Substitutions in a minibinder against a Marinomonas nucleoside-diphosphate sugar epimerase/dehydratase

The target is a nucleoside-diphosphate sugar epimerase/dehydratase from Marinomonas.

Target sequence: MSIFRFVKYVITKTKMAHTHSSKKIIVNGVDYPSFNLASELQRSGDYDIIAFIDEEPWSNKTELLGATLHYPSDISALIYRYDVDAVITFDQTPPFFSAPLLKEINDTKASLVSLNKDDTLKKHLNAITSKLTQDSG

Starting binder sequence: PDYREDVRELRRAALETIREAEREGAPRAVIERLRRHRERLGEAYEAYVRSGGGPEEEEALFEAAFNVFYAREKLRNAIEEARARR

Predicted starting complex, target first:
């Protein structure tokens, strides 16, 4: 699906419906690769995007794919509040986690999934589903 | 696929937001970021057309469009903040 159809959907604030229990995800980053990955995860129906993380100002009223934007400092509280299953990040790509924040995340039940930014979208999806799929086993 | 009207509309909306931001005194850095992304979207579109719809150029066009969209959302929030301070 082209990004332009998505732009119209986001402007209308239309949220995709969930049909069954979903793994809850925070996406660390708001560049196009992060958005595209989140869009495909959501489209599968198996994932609920709880939040996107952006460290820059003026994000607090923006929504992407029905999820709100938050600062990195909010991640631990979001994990607790929404029972987040995973935090997805691209290695060597901001926002970077400080050592204290990384410790906070690692102290929660959520998995930290670090992806190589140079891998394909298909590889990213496979890595996430392999790590988080509960029904295969 | 033909993205000409979609690109034209997005670039027009971005320019309109830039002009509103200048009138309202939004931060210059935020304005210039959207202006630069708008320029790059135009360049990405032309590259897509020259390639005859190449898949790499299509992906780059989509990325450029997303960058305009998101930078515009930030500038709109900055405009609201500037108005609230008056």

All structures and effects described here are computed, not measured experimentally.

(1) Phe62→Leu + Glu63→Trp + Glu73→Asn ranks far worse than the starting binder, which serves as the first reference. In the reference's third helix, Phe62 lies against target Ser2, Ile3, Phe4 and Tyr32, Glu63 against target Tyr32, and Glu73 against target Thr62. The mutant cannot be placed reliably on the target, and the loss cannot be assigned to one substitution.

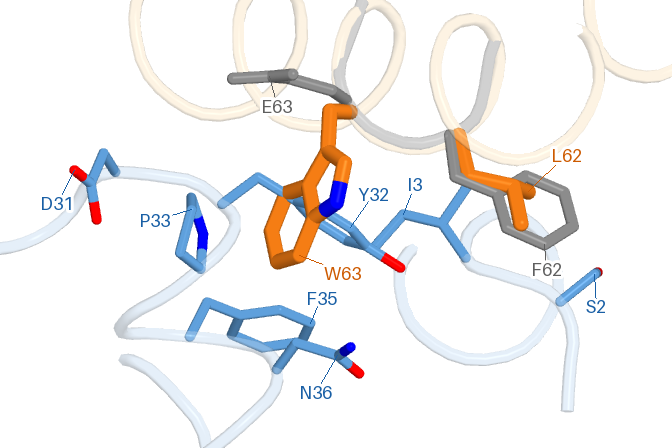
Glu63→Trp and Phe62→Leu overlaid on the reference pose, with old side chains gray, new ones orange, and target Ser2, Ile3, Tyr32 and Phe35 blue. These views use one predicted model apiece and draw its polar contacts as dashes; the text goes by what most predictions agree on, which may be fewer bonds.

(2) Tyr70→Glu causes a large predicted loss. Tyr70, in helix 3, rests on target Val30 and hydrogen-bonds to target Asp54 and Ser59. No dependable pose emerges for the mutant, but a carboxylate would plausibly suit neither the nonpolar valine nor the like-charged aspartate.

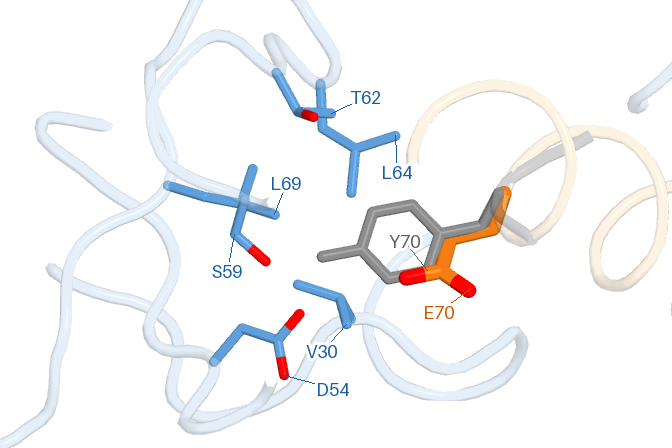
Tyr70→Glu beside target Val30, Asp54 and Ser59.

(3) With Pro27→Arg + Glu63→Asp + Lys74→Tyr, predicted binding is weaker. Loop residue 27 loses its contact with target Trp58, and the shorter Asp63 only grazes target Tyr32 and Pro33. Tyr74 lies against target Glu56 and Trp58 but cannot form the lysine's salt bridges to target Asp54 and Glu56. Any of these changes may contribute.

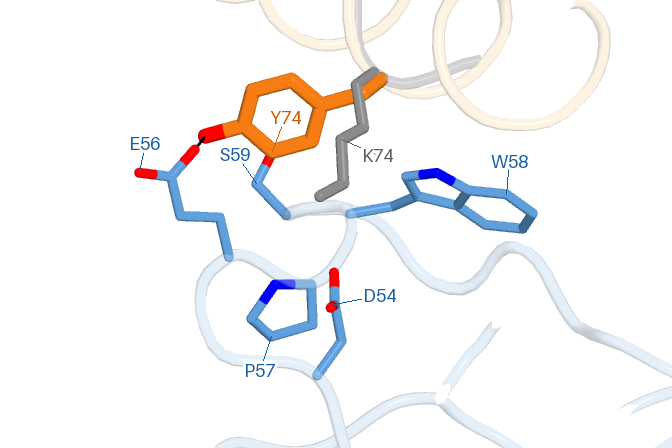
Lys74→Tyr with target Asp54, Glu56 and Trp58.

(4) Asn77→Trp decreases predicted affinity. Asn77, in helix 3, touches target Trp58 and hydrogen-bonds to both its backbone and target Thr62. The indole contacts target Trp58 and Lys61 but makes neither bond, suggesting that added bulk does not repay the loss of a well-placed amide.

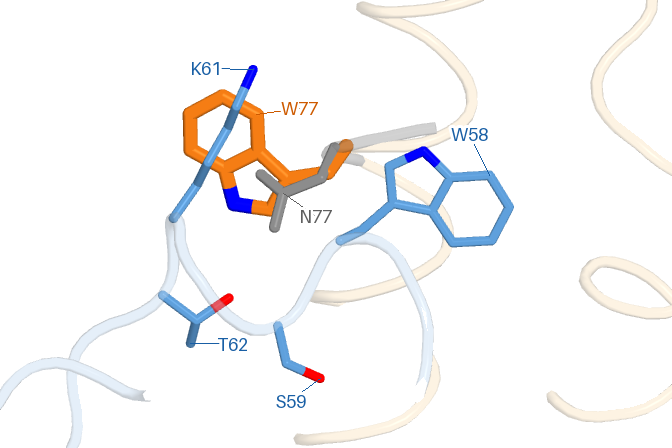
Asn77→Trp among target Trp58, Lys61 and Thr62.

(5) Glu73→Asn comes out ahead in the prediction and becomes the reference. Glu73 sits against target Thr62, whereas Asn73 only brushes target Trp58 and Thr62. Elsewhere, binder Glu59 gains a hydrogen bond to target Tyr32, and Asn77 meets target Asn60 while losing its bond to target Thr62. The benefit may therefore be indirect. It also points to binder positions 62 and 63 as the likelier source of mutant 1's loss.

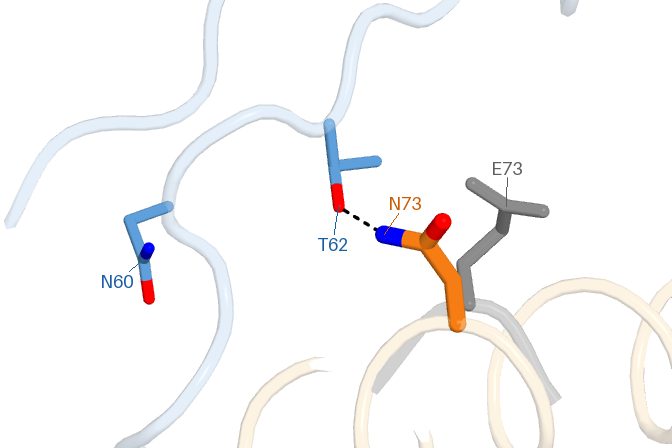
Glu73→Asn near target Asn60 and Thr62.

(6) Ala65→Val leaves predicted affinity essentially unchanged and is not kept. This helix 3 position exchanges contact with target Phe4 for contact with target Phe6, apparently an even trade between two aromatic partners.

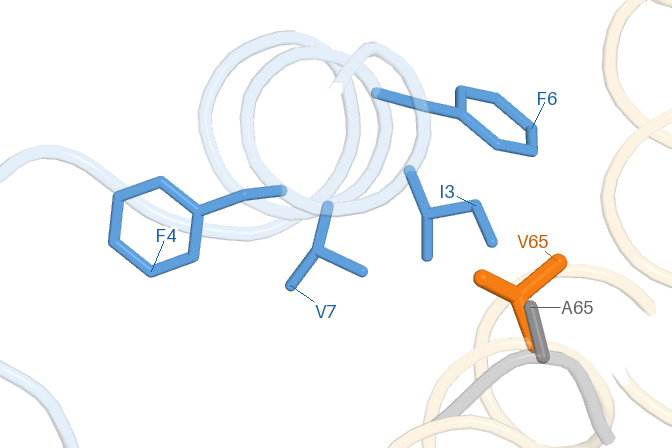
Ala65→Val with target Ile3, Phe4, Phe6 and Val7.

(7) Phe66→Lys + Phe69→His + Ala78→Pro falls far behind in the prediction, with no credible bound arrangement. In the reference, Phe66 nestles among target Val30, Asp31, Tyr32, Phe35 and Leu64, Phe69 meets target Val7 and Ile11, and Ala78 touches target Trp58. Polar groups probably suit these largely nonpolar sites poorly, and proline may distort helix 3, but the effects are not separable.

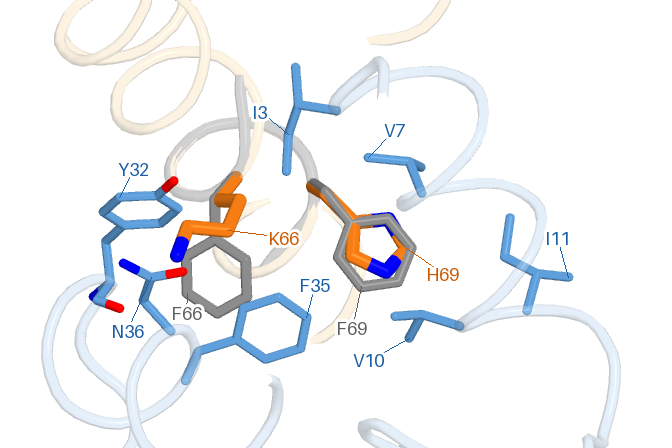
Phe66→Lys and Phe69→His overlaid on the reference pose, with target Val7, Ile11, Tyr32 and Phe35.

(8) Predicted binding is much weaker for Ala65→Trp + Phe66→Leu + Tyr70→Trp, whose placement is uncertain. The substitutions enlarge a small residue facing target Phe4, remove the ring beside target Tyr32 and Phe35, and replace the hydrogen-bond partner of target Asp54 and Ser59. Crowding and lost packing are both possible causes.

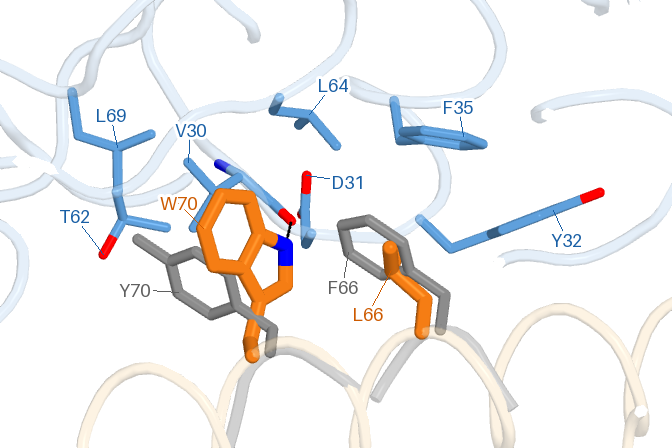
Tyr70→Trp and Phe66→Leu with target Val30, Tyr32, Phe35 and Leu64.

(9) Leu10→Trp + Tyr70→Leu + Glu81→Ser gives a predicted gain, and all three enter the reference. Trp10, in helix 1, keeps the contact with target Phe4 and adds target Val7. Leu70 stays on target Val30 without the tyrosine's hydrogen bonds, and Ser81 rests against target Trp58, to which the glutamate was hydrogen-bonded. The binder shifts, bringing its Tyr3, Asp6 and Phe62 onto target Phe6. No single substitution can be credited, but the hydrogen bonds at position 70 appear dispensable here.

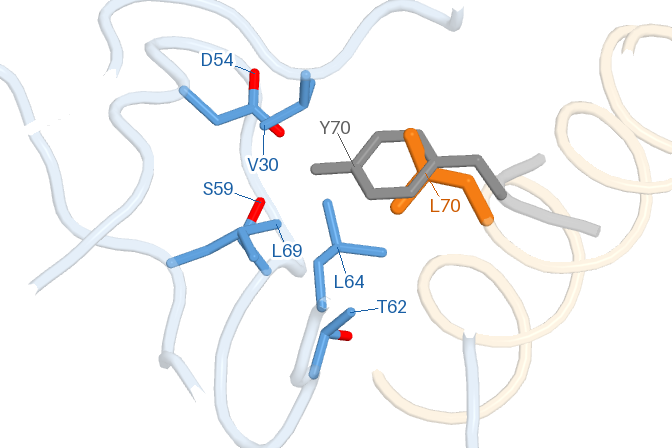
Tyr70→Leu beside target Val30, Asp54 and Ser59.

(10) Glu59→Ile + Ala78→Met + Glu80→Gln ranks worse. Ile59 cannot hydrogen-bond to target Tyr32 and scarcely reaches it, while neutral Gln80 gives up a salt bridge to target Lys61. Met78 contacts target Trp58 as alanine does. The lost polar interactions are a plausible explanation, though neither is isolated.

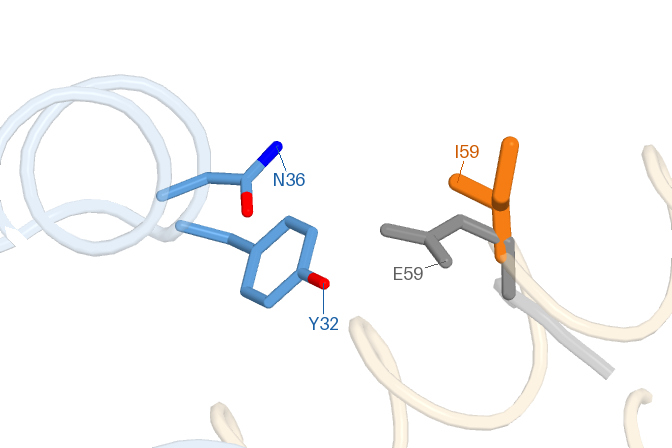
Glu59→Ile near target Tyr32 and Asn36.

(11) Predicted affinity decreases with Pro1→Ser + Trp10→Leu + Asn77→Tyr. Ser1 loses a marginal contact with target Arg5, and Leu10 retains target Val7 but not Phe4. Tyr77 contacts target Trp58, Asn60 and Lys61 and still bonds to Asn60, but lacks the asparagine's bond to the Trp58 backbone. As in mutant 4, an aromatic residue may be a poor replacement for this amide.

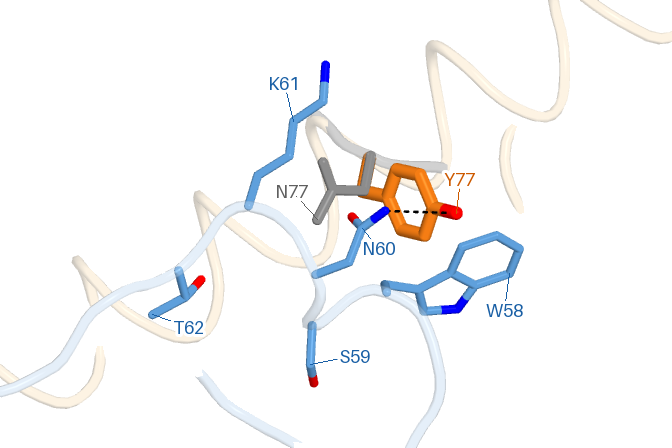
Asn77→Tyr among target Trp58, Asn60 and Lys61.

(12) Asp2→Asn + Arg33→Ser + Glu80→Arg produces a predicted loss. In the reference, Asp2 makes a backbone hydrogen bond with target Arg5, Arg33 of helix 2 just reaches target Glu56, and Glu80 pairs with target Lys61. None of the replacements holds a stable contact, and the pose moves. Reversing the charge opposite the lysine may account for part of the cost.

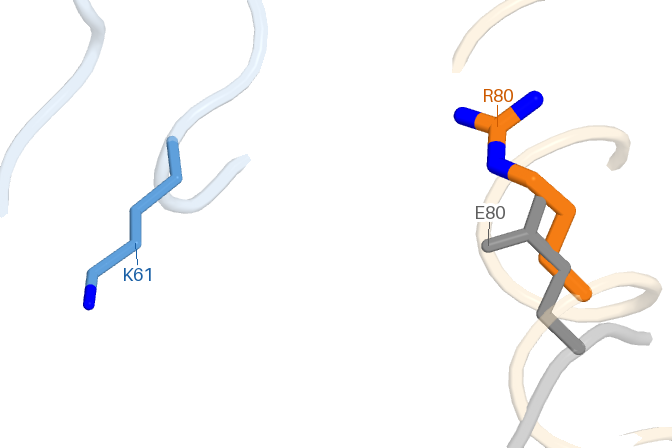
Glu80→Arg with target Lys61.

(13) For Leu61→Phe + Ala65→Asn + Lys74→Thr, predicted binding is stronger, and this mutant becomes the reference. Phe61 loses the leucine's faint contact with target Phe6, while Asn65 stays against that ring. Thr74 forgoes the salt bridges to target Asp54 and Glu56 and lies against target Trp58 and Ser59. The binder repositions so that its Pro27 and Val30 meet target Trp58, perhaps because a shorter residue at 74 lets them approach.

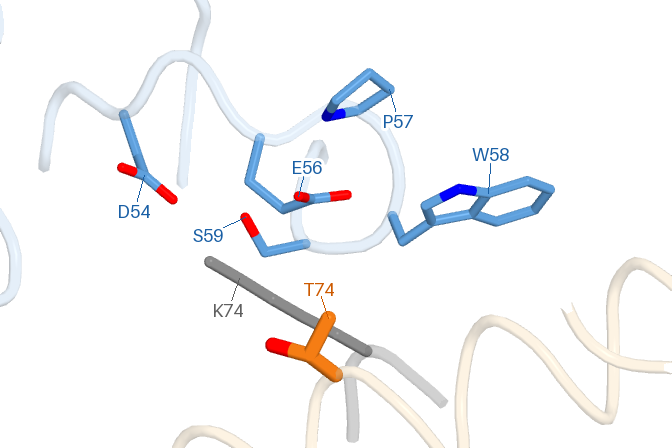
Lys74→Thr with target Asp54, Glu56, Trp58 and Ser59.

(14) The reversion Thr74→Lys comes out behind in the prediction. Both salt bridges, to target Asp54 and Glu56, return, but binder Pro27 and Val30 leave target Trp58. This isolates a benefit of threonine and suggests that enclosing the tryptophan is worth more than the charge pairs, which must compete with water.

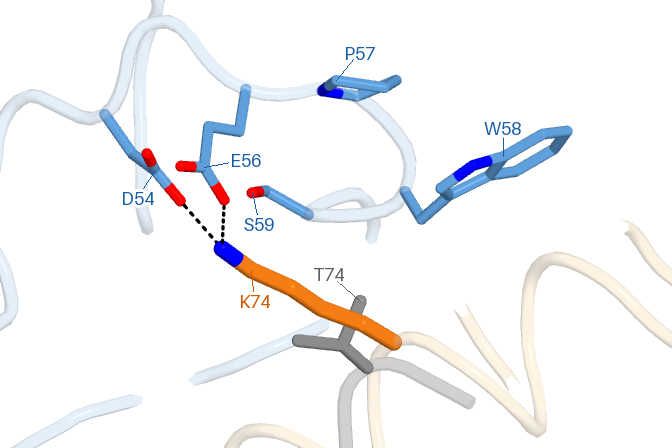
Thr74→Lys with target Asp54, Glu56, Trp58 and Ser59.

(15) Trp10→Met + Phe66→Leu + Phe69→Leu sharply decreases predicted affinity. Met10 loses target Val7, whereas Leu69 keeps target Ile11 and adds Val7. Leu66 retains target Tyr32 and Phe35 but no longer reaches target Val30, Asp31 or Leu64. Incomplete filling of this site is a likely contributor, although the other substitutions may share responsibility.

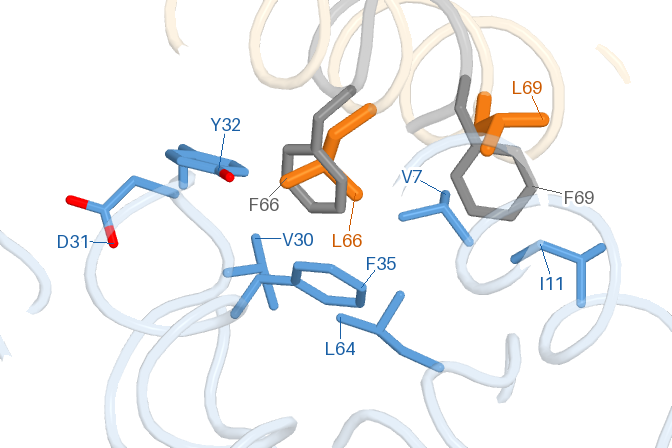
Phe66→Leu and Phe69→Leu with target Val7, Ile11, Val30, Tyr32 and Phe35.

(16) Thr74→Ala ranks worse. Alanine still touches target Trp58 but falls short of target Ser59. Together with mutant 14, this suggests that the position favors a compact side chain with enough bulk to reach both.

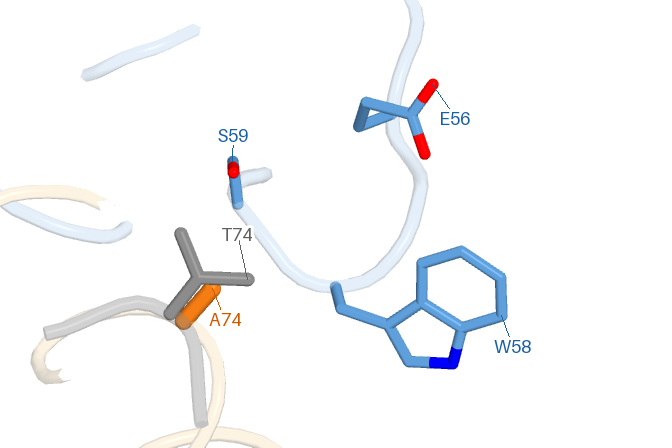
Thr74→Ala beside target Glu56, Trp58 and Ser59.

(17) Arg33→Gln + Asn65→Gln + Asn73→Leu weakens predicted binding. Gln33 loses the salt bridge that arginine now makes to target Glu56. Gln65 remains on target Phe6, and Leu73 makes fuller contact with target Thr62. As the pose shifts, Thr74 leaves target Ser59 and Asn77 leaves target Thr62, so either the lost charge or the displacement could be responsible.

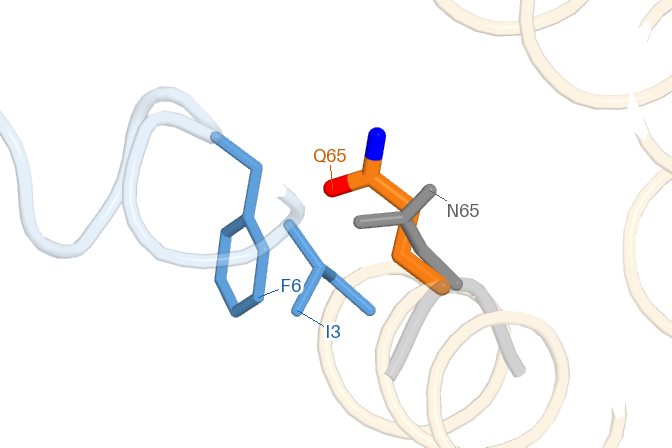
Asn65→Gln near target Ile3 and Phe6.

(18) Phe66→Ser brings a large predicted loss, and no trustworthy complex is modelled. A small polar side chain presumably cannot replace the ring that spans target Val30, Asp31, Tyr32, Phe35 and Leu64. This single substitution supports a role for Phe66 in the losses of mutants 7, 8 and 15.

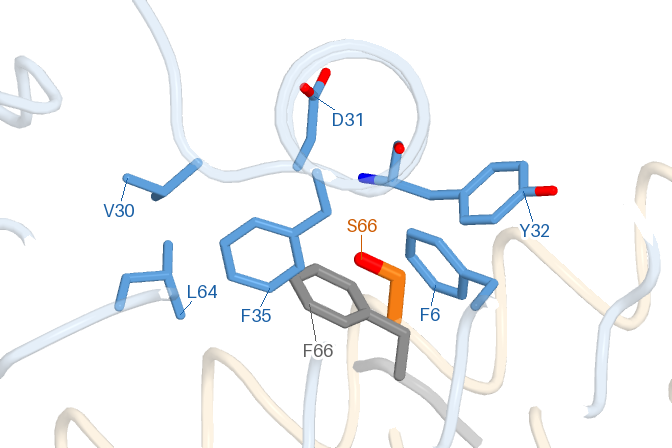
Phe66→Ser among target Val30, Asp31, Tyr32, Phe35 and Leu64.

The best design overall is mutant 13, which ranks far better than the start and has a confidently predicted interface. It carries Leu10→Trp + Leu61→Phe + Ala65→Asn + Tyr70→Leu + Glu73→Asn + Lys74→Thr + Glu81→Ser.

Final binder sequence: PDYREDVREWRRAALETIREAEREGAPRAVIERLRRHRERLGEAYEAYVRSGGGPEEEEAFFEANFNVFLARNTLRNAIESARARR

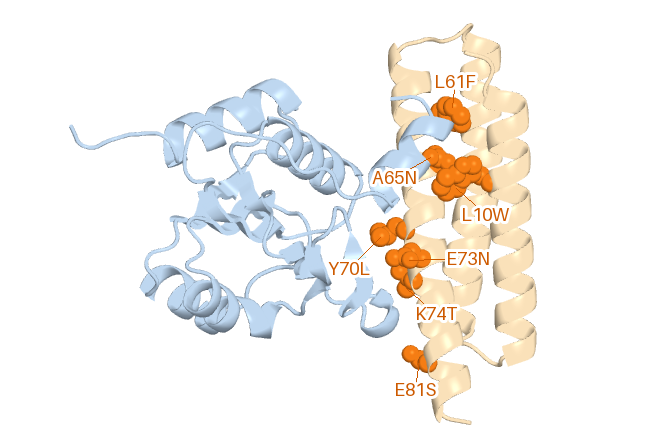
The final complex, with the target pale blue, the binder pale orange, and side chains that differ from the start as orange spheres.

The predictions favor a binder whose third helix covers two main sites. The first is the largely hydrophobic patch around target Val30, Tyr32, Phe35 and Leu64, which is best served by Phe66: every mutant lacking it ranks far worse. Beside it, binder position 70 accommodates leucine or tyrosine, while glutamate is strongly disfavored. Binder Trp10 and Phe69 extend the nonpolar contact to target Val7 and Ile11, although neither is tested alone.

The second site is target Trp58, where the predictions favor a surround of compact binder residues: Pro27, Val30, Thr74, Ala78 and Ser81, with Asn77 bonding to the target backbone. Threonine is preferred to lysine or alanine at 74, and asparagine to glutamate at 73. Keeping binder Glu59 and Glu63 beside target Tyr32, and Arg33 opposite target Glu56, is supported only by combined substitutions. The changes to avoid are removing the ring at 66, putting a negative charge at 70, placing a large aromatic at 77, and gaining salt bridges at the expense of packing around target Trp58.